# Shaping a minibinder for a bacterial four helix bundle protein

The target is a four helix bundle protein from bacteria.

Target sequence: MGEEKENVVCDKSYAFALRIVKLYKFLTEEQKEFVLAKQLLRSGTSIGANVEEAIAASSKADFVHKLNIAAKEARETSYWLRLLKDSQYLPEKAFDSIHEDCMQVRKIISKILITMKANS

Starting binder: DNRPTLAQLIKIYQGQLEIYRDNIKIYNNYKNSDEDDELVVEFLEILIAAFAGALVETAKAMKEQAKREFQ

Folding the sequences together gives this model.
């Protein structure tokens, strides 16, 4: 069947956002960390939200702007993940896995932005 | 009323087309490159499909709006 081919909104940033939600539940329910966890949730789920807005852009300037915001949110998310690891709320193996996902999303956005900037 | 004018729809179409063309250019640069960029290629395929769909829908809206403005 062609069910997966009809899903135009499936992307890597949404999959990352789901992992961030799972991590938020771990931090709040098992580690009893609520403050940094909330910051991580906001920035980590905002990456995909801004990618979705870029997909709906009606001008190149708006498309680039939304991707720039997504990139800044990915950078912030990396900061919170490192802080949570270094403060021993996040096990190193879990950090390595989800931080790599964050860096890959950041890399993808960066490559698109660099090329679009060069072509303007 | 809440409907965009034909002029507004033409501007939206032009923006969507510019993004679409840029994404295809980037895709072509990366689809022939090393395997390290598989995720970039996958994301660009999603973007290309999304903007191709947006162009079709905007073109339909332009056709309908043109009928309203030039009857």
């Amino acid at each position: 069947m062609g069910e997966e081919k009809e899903n135009v909104v499936c992307d890597k940033s949404y999959a990352f956002a789901l992992r961030i939600v799972k991590l938020y539940k771990f931090l709040t329910e098992e580690q009893k960390e609520f403050v940094l966890a909330k910051q991580l949730l906001r920035s980590g789920t905002s990456i995909g939200a801004n990618v979705e807005e870029a997909i709906a852009a009606s001008s190149k300037a708006d498309f680039v702007h939304k991707l720039n915001i997504a990139a800044k949110e990915a950078r912030e998310t990396s900061y919170w993940l490192r802080l949570l690891k270094d403060s021993q709320y996040l096990p190193e193996k879990a950090f390595d896995s989800i931080h790599e996902d964050c860096m890959q999303v950041r890399k993808i956005i960066s490559k698109i932005l660099i090329t679009m900037k060069a072509n303007s | 009323d809440n409907r965009p004018t034909l002029a507004q729809l033409i501007k939206i179409y032009q923006g969507q087309l510019e993004i679409y063309r840029d994404n295809i250019k980037i895709y072509n640069n990366y689809k022939n490159s090393d395997e390290d960029d598989e995720l970039v290629v996958e994301f660009l395929e999603i973007l290309i499909a999304a903007f191709a769909g947006a162009l079709v829908e905007t073109a339909k809206a332009m056709k309908e709006q043109a009928k309203r403005e030039f009857q």

All structures and binding effects here are computed rather than measured, and they may be mistaken.

## Along the binder's first helix

Glu18Arg is predicted to destabilize the complex severely. The binder's Glu18 rests against target Lys60, whereas the arginine mutant has no reliable bound model. Putting a positive charge beside that lysine is a likely cause. The starting design remains the incumbent, the best design so far.

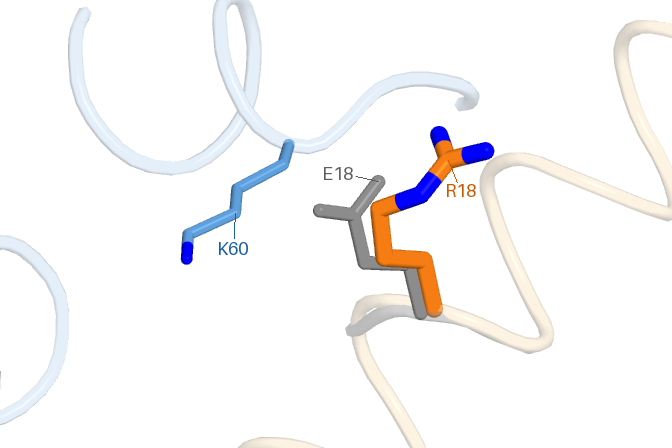
Glu18Arg beside target Lys60, with the old side chain in gray, the new one in orange and the target residue in blue. Each close-up shows one of several predicted models, with close polar atoms joined by dashes; only those that persist from model to model count as bonds in the text.

Swapped into the incumbent, Tyr30Phe boosts predicted binding. The tyrosine lies against target Lys111, while the phenylalanine meets target Thr115. Other contacts shift too: binder Ile26 moves from target Ile112 to Met116, and binder Val40 and Glu42 pick up target Lys111 and Val8, respectively. Dropping the hydroxyl may let the ring and its neighbors settle more comfortably. Phe30 is carried forward.

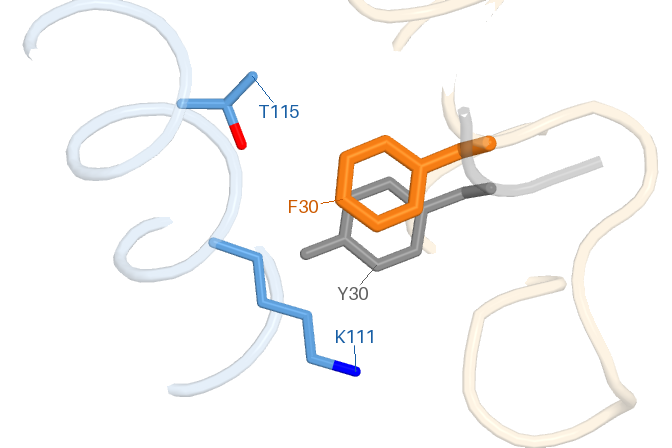
Tyr30Phe with target Lys111 and Thr115.

Here Gly15Trp and Glu18Gln are examined together, and modelled binding is greatly diminished. Binder Gly15 only grazes target Ser58, Ser59 and Lys60, and the mutant cannot be placed with confidence. Tryptophan may crowd that target loop, while glutamine removes a negative charge near Lys60. Either could be responsible.

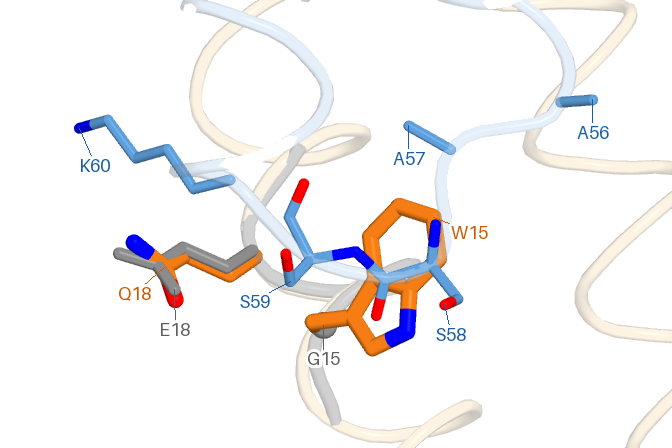
Gly15Trp and Glu18Gln overlaid on the incumbent's pose, beside target Ala56 through Lys60.

## Across both binder helices

With the incumbent as the baseline, Asp22Arg plus Val40Tyr sharply lowers predicted affinity. Binder Asp22 forms a salt bridge with target Lys60, and binder Val40 fits against target Ile108 and Lys111. No convincing complex emerges for the mutant, perhaps because of charge repulsion at one site, excess bulk at the other, or both.

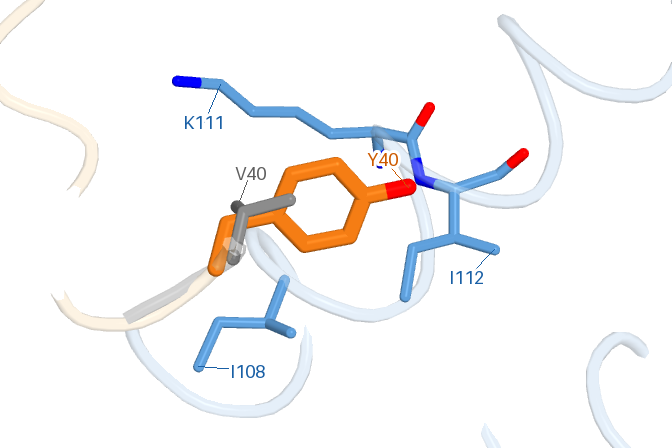
Val40Tyr overlaid on the incumbent's pose, with target Ile108, Lys111 and Ile112.

Ile12Ala together with Leu39Asp pushes computed binding upward. The alanine keeps little of the isoleucine's contact with target Ser58. Binder Leu39 touches target Lys12, Gln104 and Ile108, of which the aspartate retains only Ile108. Lost packing does not explain a gain, though an acid may suit the nearby target lysines. Both replacements join the incumbent, with their separate contributions unknown.

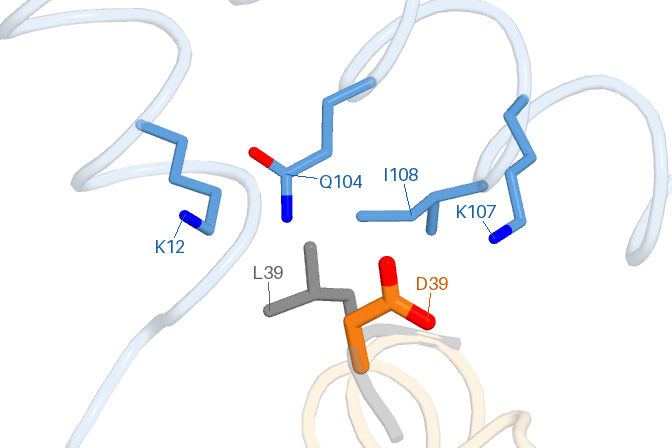
Leu39Asp among target Lys12, Gln104, Lys107 and Ile108.

If Phe30His is introduced into the binder, binding is expected to weaken greatly. In the current incumbent, Phe30 lies against both Lys111 and Thr115 of the target, but histidine only brushes Lys111. The smaller, more polar ring probably covers their nonpolar atoms less well.

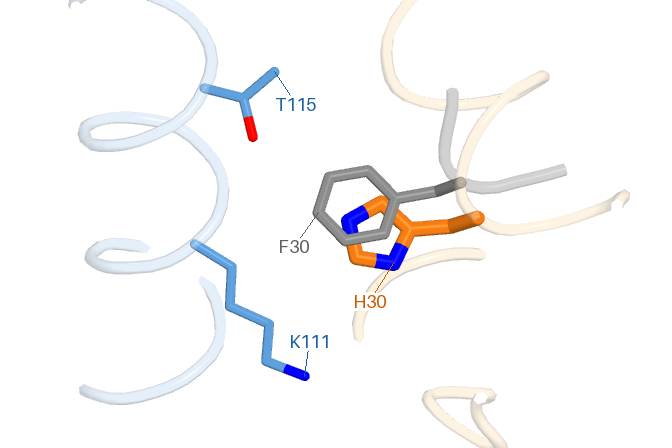
Phe30His next to target Lys111 and Thr115.

The pairing of Phe30Gln and Leu47Phe destabilizes the modelled complex. Glutamine, like histidine, loses target Thr115 and scarcely reaches Lys111. Binder Phe47 keeps the leucine's contact with target Phe63 and adds Val51, Ile55, Leu67 and Ile112. Losing the ring at position 30 is a plausible cost, although this mutant does not separate the two effects.

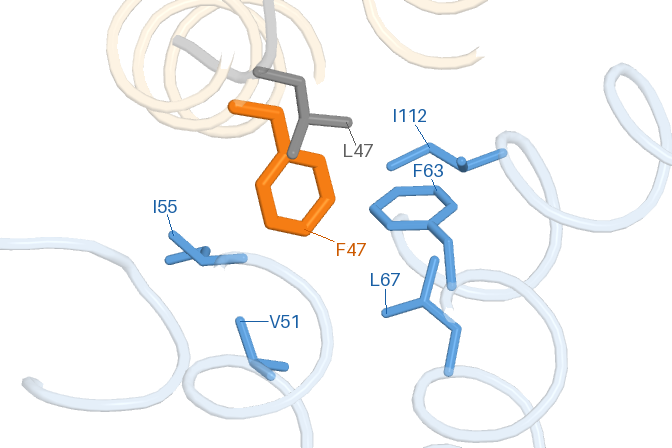
Leu47Phe with target Val51, Ile55, Phe63, Leu67 and Ile112.

## Around the target's Ala57–Ser59 loop and Lys60

Placed in the incumbent, Gln16Leu impairs predicted binding. The binder's glutamine skims target Ala57 and Ser58, and leucine sits more firmly on Ser58. A greasy side chain may gain little from meeting a polar loop residue, so closer contact need not be helpful.

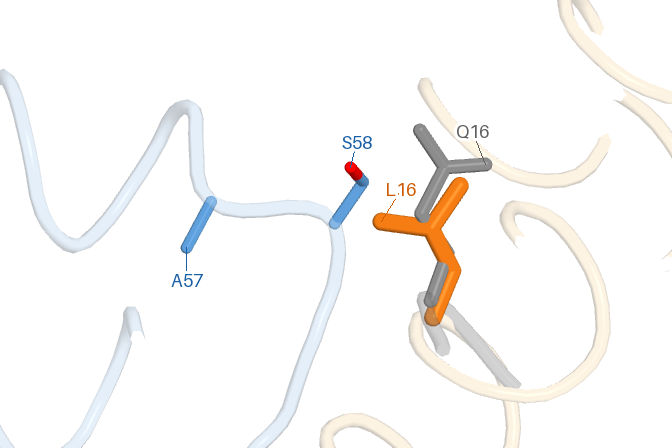
Gln16Leu beside target Ala57 and Ser58.

The next mutant combines Gln16Leu with Ala49Ser, and computed binding falls steeply. Leu16 again meets target Ser58, while binder position 49 makes no lasting target contact as either alanine or serine. The larger drop suggests an added cost from Ala49Ser that the contacts do not explain. One possibility is serine's weaker tendency to form a helix.

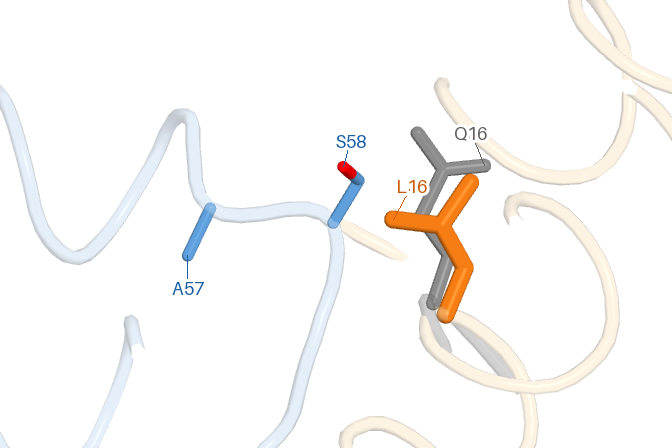
Gln16Leu in the double mutant, with target Ala57 and Ser58.

Relative to the incumbent, Ile19Leu with Phe51Tyr greatly lowers predicted affinity. Binder Ile19 nestles against target Ala57, Ser59, Lys60 and Phe63, and leucine keeps these and adds Ser58. Binder Tyr51 retains target Ile55 and gains a hydrogen bond to the backbone of Ala54, but loses Phe63. Binder Phe43 also picks up target Ile55. The new contacts may not repay the lost aromatic pairing or the altered shape at position 19.

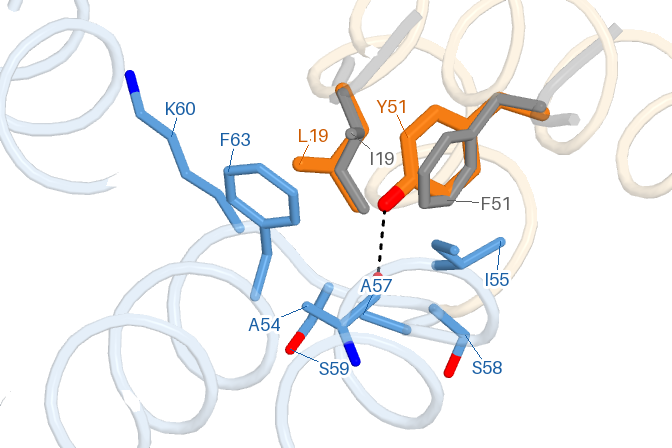
Ile19Leu and Phe51Tyr with target Ala54, Ile55, Ala57 through Lys60, and Phe63.

Asp22Gly pushes modelled binding far downward. The binder loses its salt bridge to target Lys60 and most of its contact with target Met116. This single replacement shows that the predictions depend on the aspartate, probably for its charge, although glycine may also loosen the helix.

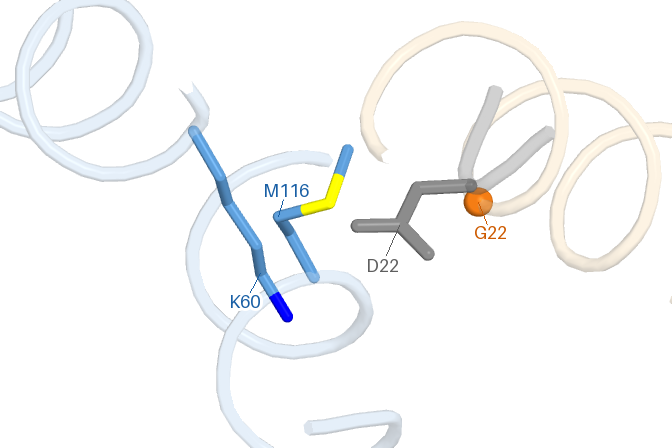
Asp22Gly with target Lys60 and Met116.

If Ile19Met and Asp22Ile go in together, binding is predicted to weaken drastically. The mutant has no dependable bound arrangement. Isoleucine cannot make the salt bridge to target Lys60, and flexible methionine may fit less snugly than Ile19 between the target's loop and its Phe63.

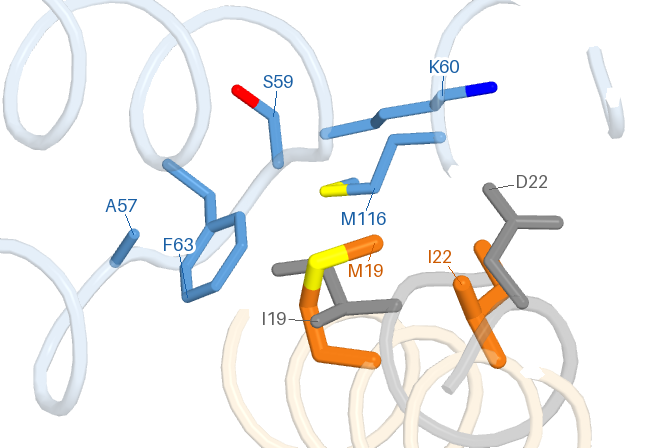
Ile19Met and Asp22Ile with target Ala57, Ser59, Lys60, Phe63 and Met116.

## Facing the target's helices

Asp39Ala leaves the predicted stability of the complex about the same. Both side chains touch target Ile108, so the negative charge seems dispensable here. That argues against charge as the main reason for the earlier gain from Ile12Ala and Leu39Asp. The incumbent keeps Asp39.

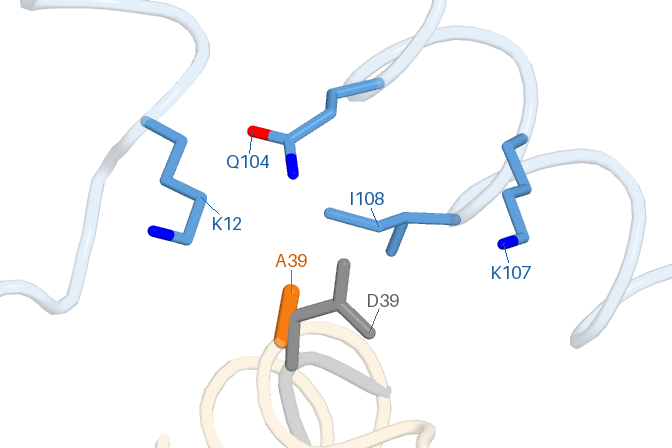
Asp39Ala among target Lys12, Gln104, Lys107 and Ile108.

Swapped into the incumbent, Ala12Tyr and Leu47Phe do not appreciably alter computed binding. Tyrosine restores firm contact with target Ser58, and phenylalanine reaches beyond target Phe63 to Val51, Ile55 and Leu67. The replacements could each be neutral or could cancel out. The extra packing brings no net benefit, and neither is kept.

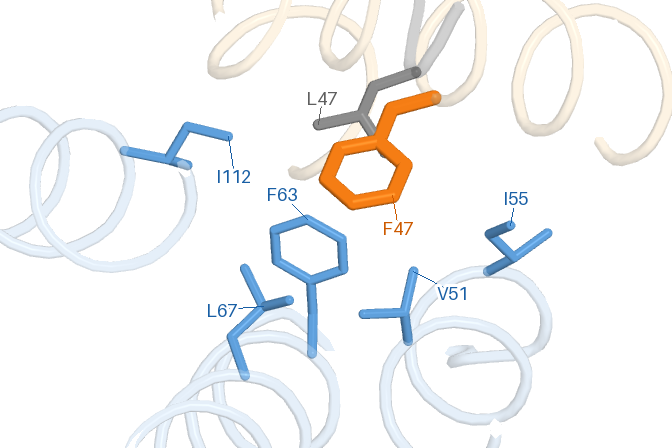
Leu47Phe near target Val51, Ile55, Phe63, Leu67 and Ile112.

Here Asn29Ile and Glu57Arg are examined, and predicted binding is greatly enhanced. Binder Asn29 hardly reaches target Thr115 and Asn119, whereas isoleucine settles on Thr115. Isoleucine may suit the threonine's methyl group, and it is also more at home in a helix. Binder position 57 has no persistent target contact before or after, but its charge reversal could matter indirectly. The credit belongs to the pair, and both are carried forward.

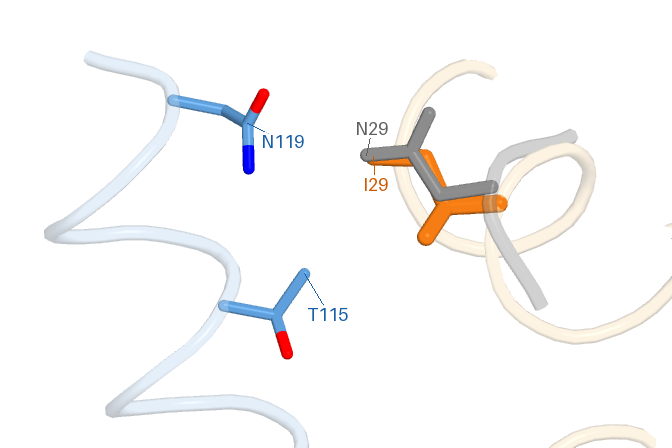
Asn29Ile beside target Thr115 and Asn119.

Against this new incumbent, Gln16Thr with Val40Trp lowers expected affinity dramatically. Binder Val40 is tucked against target Ile108, Lys111 and Ile112, and the mutant yields no trustworthy bound structure. Tryptophan is probably too large for that space. Threonine may add a cost of its own where the glutamine lightly touches target Ala57 and Ser58.

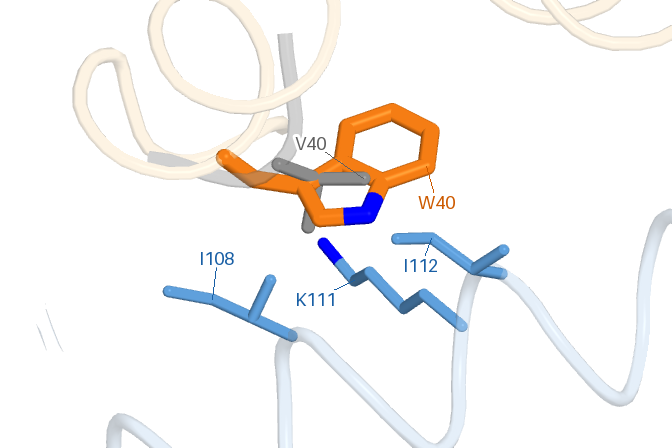
Val40Trp overlaid on the incumbent's pose, with target Ile108, Lys111 and Ile112.

Phe43Leu pushes predicted binding downward. The binder's ring spans target Asp11, Val51, Ile108 and Ile112, while leucine reaches only the isoleucines. Being hydrophobic seems insufficient here without the breadth to bridge separate parts of the target.

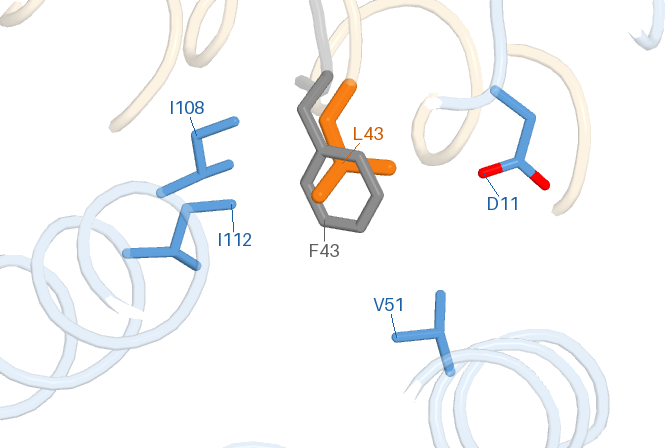
Phe43Leu with target Asp11, Val51, Ile108 and Ile112.

If Ile29Leu and Leu44Tyr are introduced, binding is expected to become much weaker. In the incumbent, Ile29 contacts target Thr115 and Leu44 contacts target Ile112, but the mutant's position on the target is uncertain. A bulky tyrosine with a polar tip may fit poorly against Ile112, though the change of branching at position 29 could also contribute.

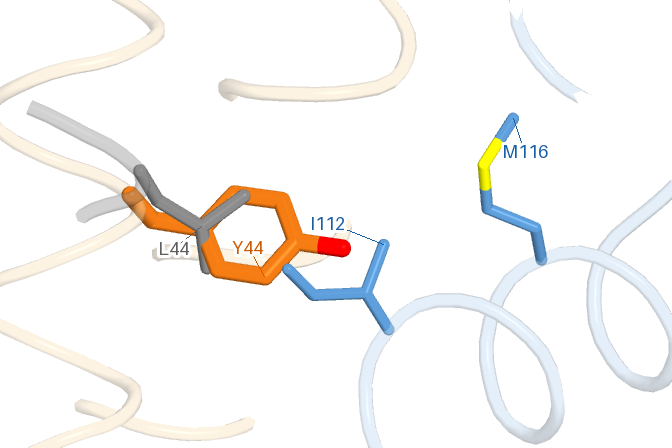
Leu44Tyr overlaid on the incumbent's pose, with target Ile112 and Met116.

Val40Met destabilizes the computed complex. Methionine touches the same target residues as valine: Ile108, Lys111 and Ile112. Elsewhere, binder Asp22 gains contact with target Met116, while binder Ile29 loses target Thr115. The longer side chain may nudge the binder out of place, which would fit the poor showing of the mutants carrying tyrosine or tryptophan here.

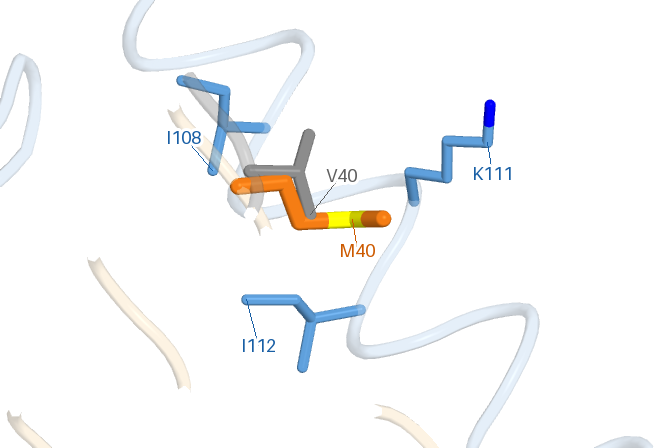
Val40Met against target Ile108, Lys111 and Ile112.

## The whole interface

The best design carries Ile12Ala, Asn29Ile, Tyr30Phe, Leu39Asp and Glu57Arg, and it is predicted to bind far better than the starting binder.

Final sequence: DNRPTLAQLIKAYQGQLEIYRDNIKIYNIFKNSDEDDEDVVEFLEILIAAFAGALVRTAKAMKEQAKREFQ

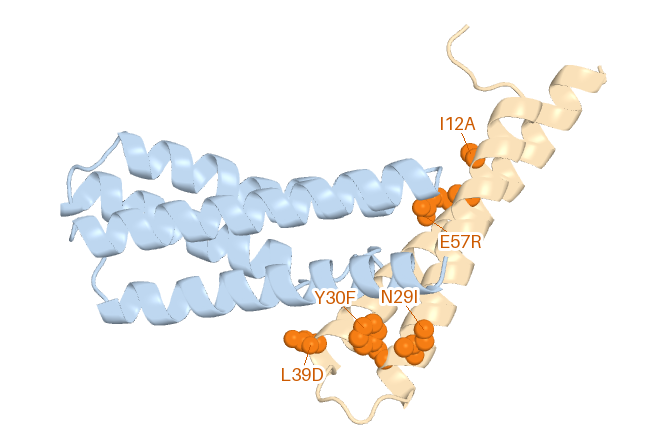
The final complex, with the target in pale blue, the binder in pale orange and side chains that differ from the start as orange spheres.

The predictions favor a hydrophobic center with closely matched side chain sizes. On the binder's second helix, that means a compact Val40 against target Ile108, Lys111 and Ile112, and a broad Phe43 that reaches across to target Val51. Binder Leu44 covers target Ile112, while binder Leu47 and Phe51 cover target Ile55 and Phe63, although the evidence at these three positions comes only from paired replacements.

On the first helix, the favored design places Ile19 against the target's loop and Phe63, and gathers Ile26, Ile29 and Phe30 around target Thr115. Phenylalanine outranks both tyrosine and histidine at position 30, while the support for Ile29 is shared with Arg57. The predictions also strongly favor the binder's acidic Glu18 and Asp22 beside target Lys60. In the final model, binder Asp37 and Asp39 form salt bridges with target Lys111 and Lys107, respectively, though alanine does about as well at position 39 in an earlier incumbent.

The predictions discourage positive charge near target Lys60, loss of the acid at binder position 22, extra bulk at 40, leucine at 16 or 43, and polar side chains at 30. Added contacts alone earn little on this target, where the computed preference is for side chains whose size, shape and charge match the surface they face.